# Designing an antibody Fv against a DUF3039 domain-containing protein

Target, a DUF3039 domain-containing protein from Actinomycetes: MEHELRAEYADGSSPDDIDPAVKTWHVVREGDGLTGMCGHELDPGAAVRSVDLWGTGKVPICHSCGALYLRESP

Starting Fv, numbered sequentially along each chain: VH: EVQLVQSGAEVKKPGESLKISCKGSGYIFIAYYLGWVRQMPGKGLEWMGIIQPYRSKTRYSPSFQGQVTISADKSITTAYLQWSSLKASDTAMYYCARTFSQFALDYWGQGTLVTVSS VL: DIVMTQTPLSSPVTLGQPASISCRSSQSLLDDLGVYLLSWLQQRPGQPPRLLIYDAINRASGVPDRFSGSGAGTDFTLKISRVEAEDVGVYYCMQNAQIPPTFGGGTKVEIK

Structure prediction before any mutation:
């Protein structure tokens, strides 16, 4: 797994909440752990999803991460 | 390169305490949850609980709540599973596993066989 | 808890022939992002489990393409297109849509 999506939560929401409100999803390189490709620092407990959701239009994705991910995609 | 190395096999008597370990390497330990799974002899898999090592936040299966304690020491990238008083019915193989994509278990330790007998 | 039911319990297969394993959940495994939160695990004799498929259809890293996952709602299938000797073992489905995650009872694949 080279890339994954990790959640940034809305103000006042935490990954520890029962139904946390996701603001946007960031692309993270495996090995960079807690830092989005755009440089955004993410909560260690943030939800993780497959990068296959990127580009489907079903998730709000960070525009900077999206652009950077396209440049690294085969 | 991701590795989860568990502590060695244990032979114990009922009533004894036990703490087994799972050491992670080759990845950023605090960025992933670690889970524990039981497999009784000749049986299937049972999810026991998970820990987020950064804040030591735990969630347990109702079947294991109050029966075991899951903990972690992030300074040595190690998670633990602990009993205060073992029962013969605790005889099983115990696996630790790393989570991915809403708690799918992508890397597994080699297992720790715990035998509890009189 | 979501109950996971696997069939068959045992699948003896001639080497090189396909195998198909079914998993049924008591509730939908669909999440709010349109993903079915179901995994398939392989446990070879004497070894720990190994992730084969996540999110119902995605092969984990290093898993041969003879393994494929499919399904939707409550019905899921793992297929092995051509069974090899190293595919002997027990296969489990697992849901991670709700806590506690729960496993199917397992399907033993063996060469006849």
């Amino acid at each position: 797994m080279e890339h994954e999506l990790r959640a940034e939560y809305a103000d006042g929401s935490s990954p520890d909440d029962i139904d946390p409100a996701v603001k946007t999803w960031h692309v993270v390189r495996e090995g960079d752990g807690l830092t989005g490709m755009c440089g955004h620092e993410l909560d260690p407990g943030a939800a993780v999803r497959s990068v296959d959701l990127w580009g489907t239009g079903k998730v709000p994705i960070c525009h900077s991460c999206g652009a950077l991910y396209l440049r690294e995609s085969p | 390169e991701v590795q989860l190395v568990q502590s060695g096999a244990e032979v114990k008597k009922p009533g004894e305490s036990l703490k087994i370990s799972c050491k992670g390497s080759g990845y950023i330990f605090i960025a992933y949850y670690l889970g524990w799974v039981r497999q009784m002899p000749g049986k299937g898999l049972e999810w026991m609980g998970i820990i987020q090592p950064y804040r030591s936040k735990t969630r347990y299966s109702p079947s294991f709540q109050g029966q075991v304690t899951i903990s972690a020491d992030k300074s040595i990238t190690t998670a633990y599973l602990q009993w205060s008083s073992l029962k013969a019915s605790d005889t099983a193989m115990y696996y630790c596993a790393r989570t991915f994509s809403q708690f799918a278990l992508d890397y597994w330790g080699q297992g720790t066989l715990v035998t509890v007998s009189s | 808890d979501i109950v996971m039911t696997q069939t068959p319990l045992s699948s003896p297969v001639t080497l090189g022939q396909p195998a198909s394993i079914s998993c049924r959940s008591s509730q939908s495994l669909l999440d709010d992002l349109g993903v079915y939160l179901l995994s398939w695990l392989q446990q070879r004799p004497g070894q720990p489990p190994r992730l084969l498929i996540y999110d119902a259809i995605n092969r984990a890293s290093g898993v041969p393409d003879r393994f494929s996952g499919s399904g939707a709602g409550t019905d899921f299938t793992l297929k092995i297109s051509r069974v090899e000797a190293e595919d002997v073992g027990v296969y489990y489905c697992m849901q991670n849509a709700q806590i506690p995650p729960t496993f199917g009872g397992g399907t033993k694949v063996e060469i006849k």

Every structure and binding outcome here comes from computational prediction, and none is measured.

## The heavy-chain loops and their neighbors

Variant 1 makes H:Y32W, H:R55H and H:Q102R (H: and L: mark the binder's heavy and light chains; target residues have no prefix). H:Y32 grazes E4, R6 and E30, H:R55 forms salt bridges with D16 and D43, and H:Q102 pairs backbones with V48 and touches R49. Here is what these mutations do: they sharply lower predicted affinity, so the starting design stays. No reliable pose emerges to explain why.

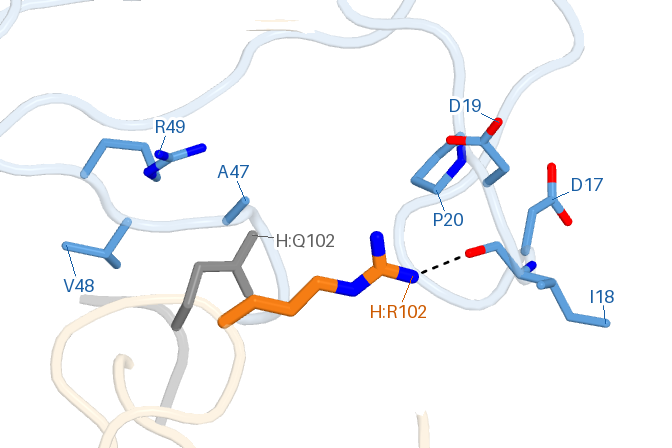
H:Q102R near target D19, V48 and R49, with the old side chain gray, the new one orange and target residues blue. In every panel, a dashed line is a polar contact in that particular model; the text counts only contacts that most of the models share.

Variant 2 carries H:Y33W, H:K57T and L:D32K. H:Y33 rests on G45, while H:K57 only brushes D16 and L:D32 only brushes R49. This binder outperforms the start in predicted binding, and all three mutations are kept. H:T57 hydrogen-bonds to D16, L:K32 forms a salt bridge with D19, and H:R59 now bonds to the backbone of D16 and D17. Better pairing with this acidic loop probably explains the gain.

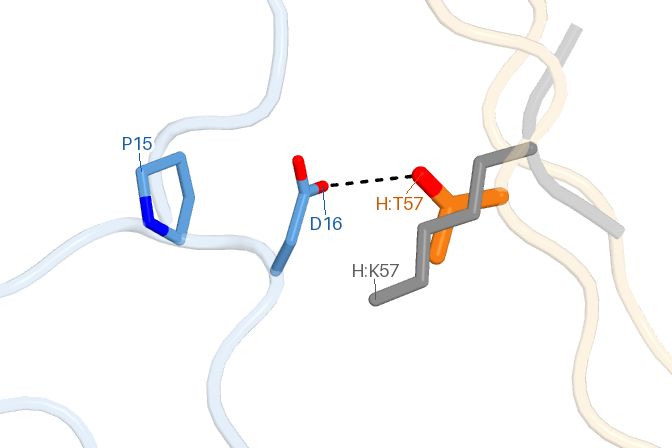
H:K57T beside target P15 and D16.

Variant 3 combines H:Q52L with the reversions H:T57K and L:K32D. The outgoing residues bond to the P44 backbone, D16 and D19, respectively. If you make these mutations, predicted binding goes down, so variant 2 stays. Those bonds disappear, a likely cause: leucine touches P44 and G45 but has no polar side chain, and aspartate cannot form a salt bridge with D19.

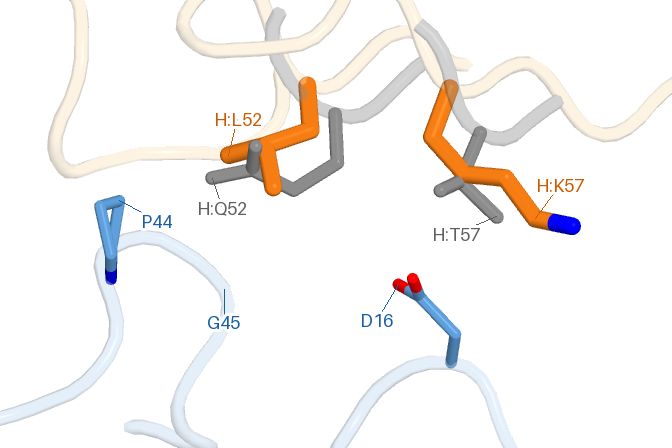
H:Q52L and H:T57K with target D16, P44 and G45.

## CDR-L1 and CDR-H1

Variant 4 makes L:D31L, L:G34Q and L:V35A. L:D31 forms a salt bridge with R49, L:G34 skims K58, and L:V35 leans on L53. Together they lower predicted affinity and are dropped. L:Q34 gains hydrogen bonds to R49 and K58, but these apparently cannot repay the lost salt bridge and the looser packing at L:33 and L:35.

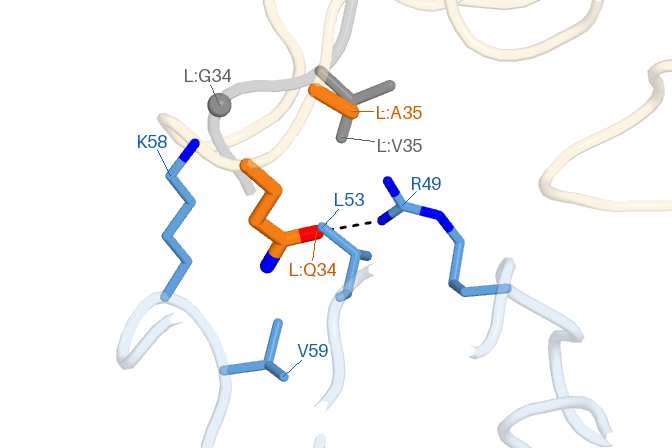
L:G34Q and L:V35A with target R49, L53, K58 and V59.

Variant 5 carries H:I28T, H:Q102N and L:L33I. H:I28 grazes G31 through G33, H:Q102 pairs backbones with V48, and L:L33 sits against W25, R49, L53 and V59. This binder roughly matches the best design so far in predicted binding and is not adopted. H:T28 meets L34, and L:I33 meets R49, K58 and V59. H:N102 retains the V48 bond, which involves only main-chain atoms.

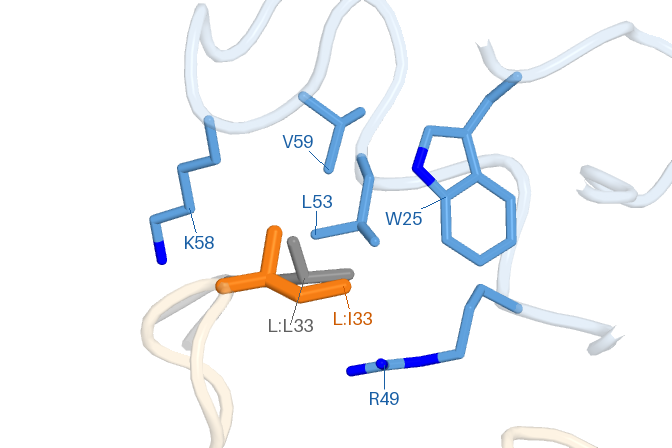
L:L33I among target W25, R49, L53, K58 and V59.

Variant 6 makes H:I28R, H:I30L and H:A31V. H:I28 skims the G31 loop, H:I30 contacts P44, and the H:A31 backbone bonds to R6. With these mutations, predicted binding goes down, and variant 2 stays. Valine keeps the bond and adds packing, while leucine loosens against P44. The loop may be sensitive to side-chain shape, though the contacts give no clear cause.

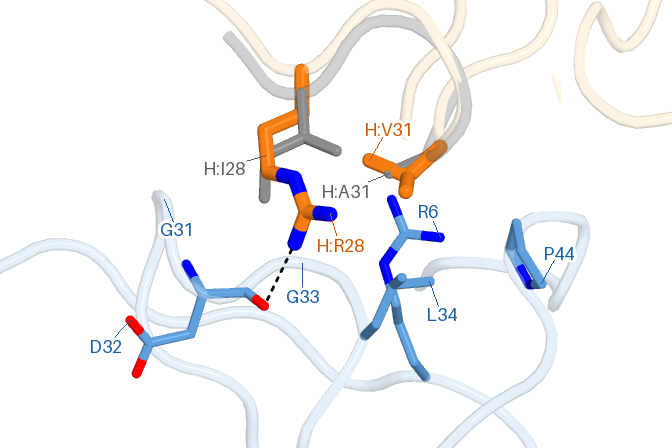
H:A31V and H:I28R near target R6, G33, L34 and P44.

## CDR-H2, CDR-L2 and the loop from P44 to S50

Variant 7 introduces H:R55K, H:F100R and L:D55K. H:R55 pairs with D16 and D43, H:F100 covers V48, and L:D55 lightly touches S50. The effect is a large drop in predicted affinity, and nothing is kept. The pose is too uncertain to read, but new positive charges near R6 and R49 could be unfavorable.

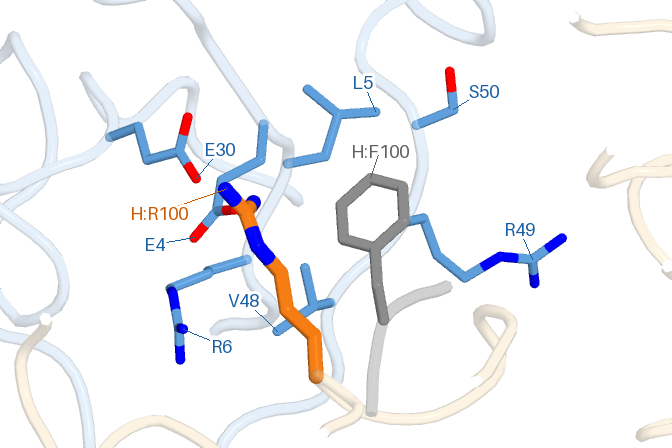
H:F100R, laid onto the earlier design's pose, near target R6, V48 and R49.

Variant 8 carries H:Q52L, L:L37A and L:I99T. H:Q52 bonds to the P44 backbone, L:L37 grazes R49, and L:I99 has no lasting target contact. This binder underperforms the best design so far in predicted binding and is set aside. Hydrogen bonds appear elsewhere, to R49 and S50, but leucine again forfeits the P44 bond, suggesting that H:52 needs a polar group.

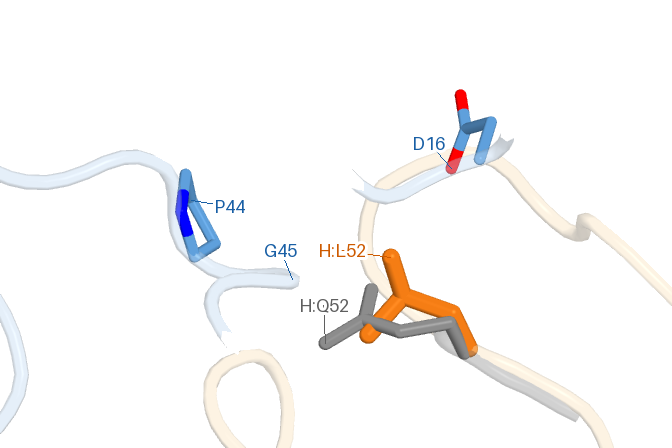
H:Q52L with target D16, P44 and G45.

Variant 9 pairs L:L37V with L:D55K, at positions that only brush R49 and S50, respectively. If you make both, predicted binding falls steeply, leaving variant 2 in place. No dependable pose results. L:D55K is shared with variant 7, which makes it a suspect, although it is never tested alone.

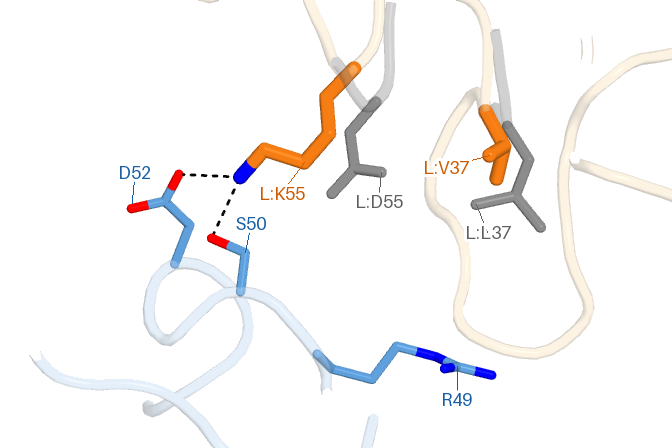
L:D55K and L:L37V near target R49, S50 and D52.

Variant 10 makes H:Q52N and L:N58L. H:Q52 bonds to the P44 backbone and touches G45, while L:N58 skims S50 and D52. These mutations raise predicted affinity, and both are carried forward. The shorter amide of H:N52 bonds to D16 instead, H:W33 settles against D16 and bonds to the G45 backbone, and L:L58 contacts D52. A closer fit around D16 plausibly helps, but either mutation could be responsible.

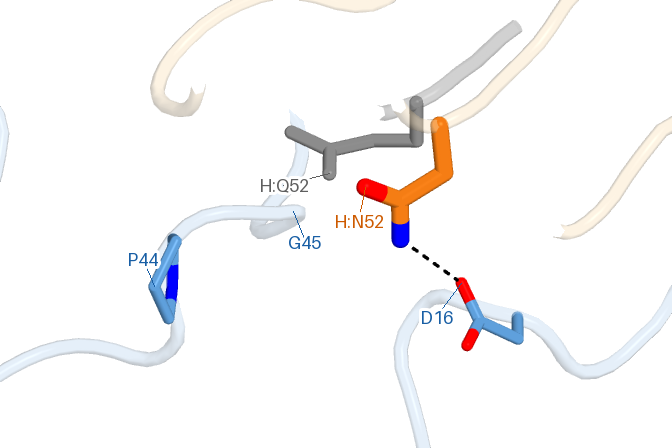
H:Q52N with target D16, P44 and G45.

## CDR-H3 and the light-chain loops

Variant 11 carries H:I28T, H:F100Y and L:A97L. H:I28 touches D32, H:F100 lies against M1 and V48, and L:A97 makes no stable contact. This binder about equals the best design so far in predicted binding, so variant 10 stays. Threonine meets G33, and tyrosine still covers V48, probably because it preserves the aromatic ring.

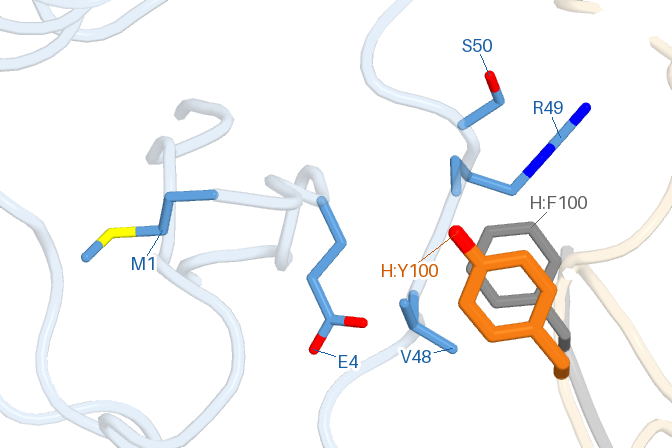
H:F100Y near target M1, E4 and V48.

Variant 12 introduces H:F100I, L:G34F and L:L58K. Beforehand, H:F100 contacts M1 and V48, L:G34 grazes K58, and L:L58 rests on D52. With these mutations, predicted binding stays about level, and none is kept. Isoleucine largely lets go of V48, while L:F34 meets K58 and L:K58 forms a salt bridge with D52. Gains and losses may cancel.

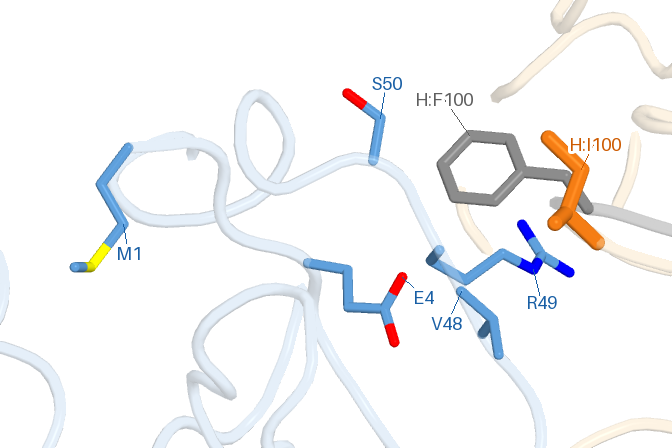
H:F100I near target M1, E4 and V48.

## Around R6, P44 and the acidic loop

Variant 13 makes H:I30V and L:K32H, where H:I30 contacts P44 and L:K32 pairs with D19. The pair lowers predicted affinity and is dropped. Valine still reaches P44, but histidine, mostly uncharged at neutral pH, loses D19. As in variant 3, the missing salt bridge is a likely cost.

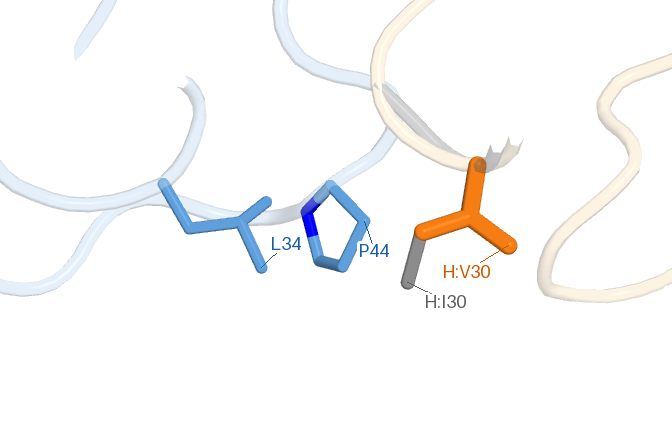
H:I30V beside target L34 and P44.

Variant 14 carries H:A31D and H:S101Q. Both old residues hydrogen-bond through their backbones, H:A31 to R6 and H:S101 to V48. This binder falls far below the best design so far in predicted binding and is discarded. It has no trustworthy pose, but larger side chains may hinder such close backbone approaches.

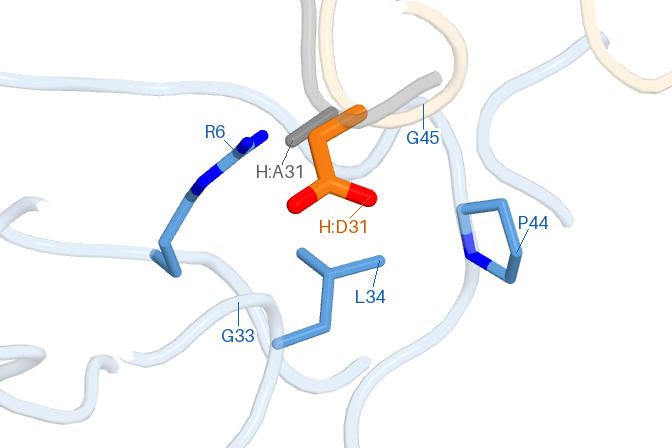
H:A31D near target R6, L34 and P44.

Variant 15 makes H:N52H, H:R59P and H:Q102Y. H:N52 bonds to D16, H:R59 bonds to the D16 and D17 backbone, and H:Q102 skims A47 through R49. If you make these mutations, predicted binding drops sharply, so variant 10 stays. Tyrosine gains a bond to D19 and histidine to the P44 backbone, but the old bonds to D16 and D17 vanish. That loss probably dominates, as proline has no hydrogen-bond donor to offer.

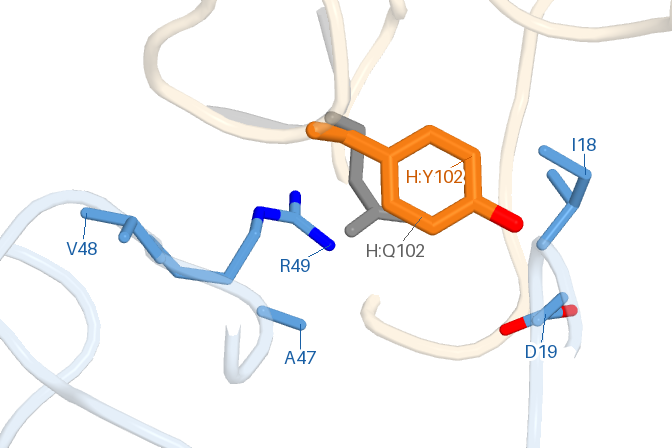
H:Q102Y near target I18, D19, V48 and R49.

Variant 16 introduces H:I30F, H:Y32K and H:N52H. H:I30 touches P44, H:Y32 hydrogen-bonds to E4, and H:N52 to D16. Together they reduce predicted affinity and are not kept. H:K32 forms a salt bridge with E4 but sits near the positive R6, and histidine again trades D16 for P44. Both repulsion and a weaker hold on D16 may contribute.

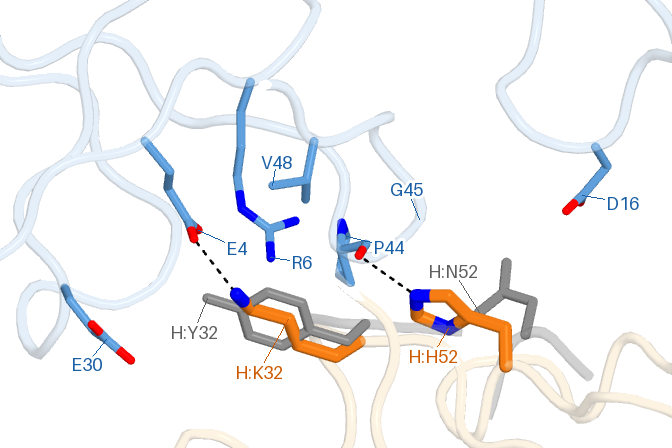
H:Y32K and H:N52H with target E4, R6, D16 and P44.

## CDR-L1 and the patch around V59

Variant 17 carries H:R55A, H:D106N and L:L33I. H:R55 forms salt bridges with D16 and D43, H:D106 has no persistent contact, and L:L33 rests on W25. This binder outperforms the best design so far in predicted binding and replaces it. L:I33 nestles against L53, K58 and V59, H:I30 and H:A31 reach L34, and H:I30 pairs backbones with G45. These gains seem to outweigh the lost salt bridges. Since variant 5 includes L:L33I without improving, the credit belongs to the combination.

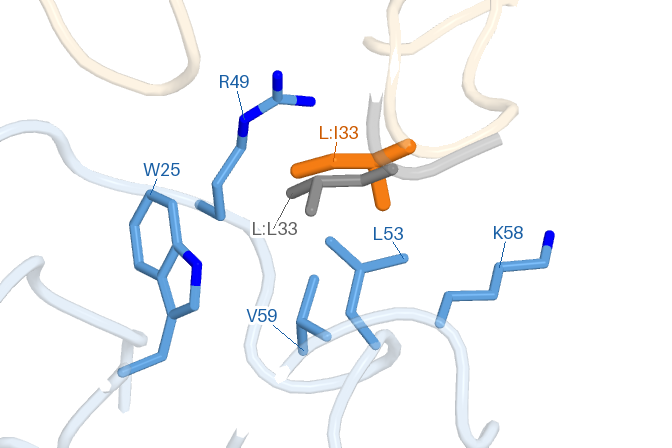
L:L33I among target W25, R49, L53, K58 and V59.

Variant 18 makes H:S101K, L:I33L and L:N96T. H:S101 brushes V48 through S50, L:I33 contacts L53, K58 and V59, and L:N96 has no stable target partner. With these mutations, predicted binding goes down, and they are dropped. Lysine lies along V48 through S50, H:F100 loses V48, and leucine exchanges L53 and K58 for R49. Crowding in CDR-H3 or a poorer fit at L:33 could explain the decline.

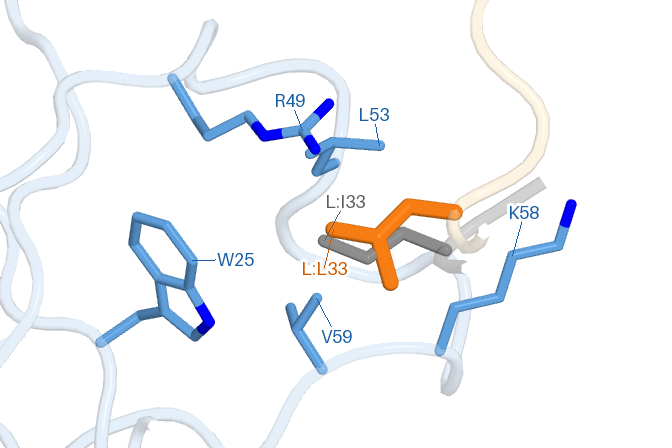
L:I33L among target W25, R49, L53, K58 and V59.

## The whole interface

The best design overall is variant 17, predicted to bind far better than the start, with a confidently modelled interface. It carries H:Y33W, H:Q52N, H:R55A, H:K57T, H:D106N, L:D32K, L:L33I and L:N58L.

Final sequence: VH: EVQLVQSGAEVKKPGESLKISCKGSGYIFIAYWLGWVRQMPGKGLEWMGIINPYASTTRYSPSFQGQVTISADKSITTAYLQWSSLKASDTAMYYCARTFSQFALNYWGQGTLVTVSS VL: DIVMTQTPLSSPVTLGQPASISCRSSQSLLDKIGVYLLSWLQQRPGQPPRLLIYDAILRASGVPDRFSGSGAGTDFTLKISRVEAEDVGVYYCMQNAQIPPTFGGGTKVEIK

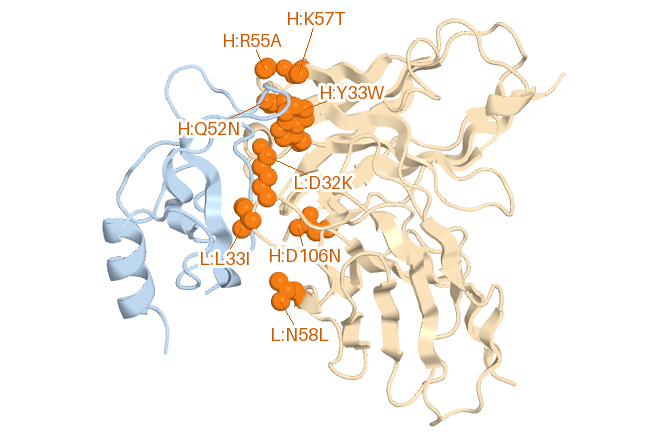
The final complex, with the target pale blue, the binder pale orange and side chains that differ from the start as orange spheres.

Because mutations always come in groups, preferences at single positions are inferences. The predictions favor polar partners for the target's acidic loop from D16 to D19: a short amide at H:52, threonine at H:57, arginine at H:59 and lysine at L:32, with tryptophan at H:33 spanning D16 and G45. They also favor aspartate at L:31 opposite R49 and tyrosine at H:32 beside E4.

For packing, they favor isoleucine at H:30 against L34 and P44, isoleucine at L:33 against L53 and V59, and an aromatic or other hydrophobic residue at H:100 near V48. Small residues appear to suit H:31 and H:101, where the backbone approaches the target.

The predictions argue against lysine at L:55, arginine at H:100, leucine or histidine at H:52, proline at H:59, a smaller side chain at L:37 and bulky replacements at H:102. Salt bridges from H:55 appear dispensable, whereas designs that give up the hydrogen bonds to D16 or the salt bridge to D19 are predicted to bind more weakly, even when they gain contacts elsewhere.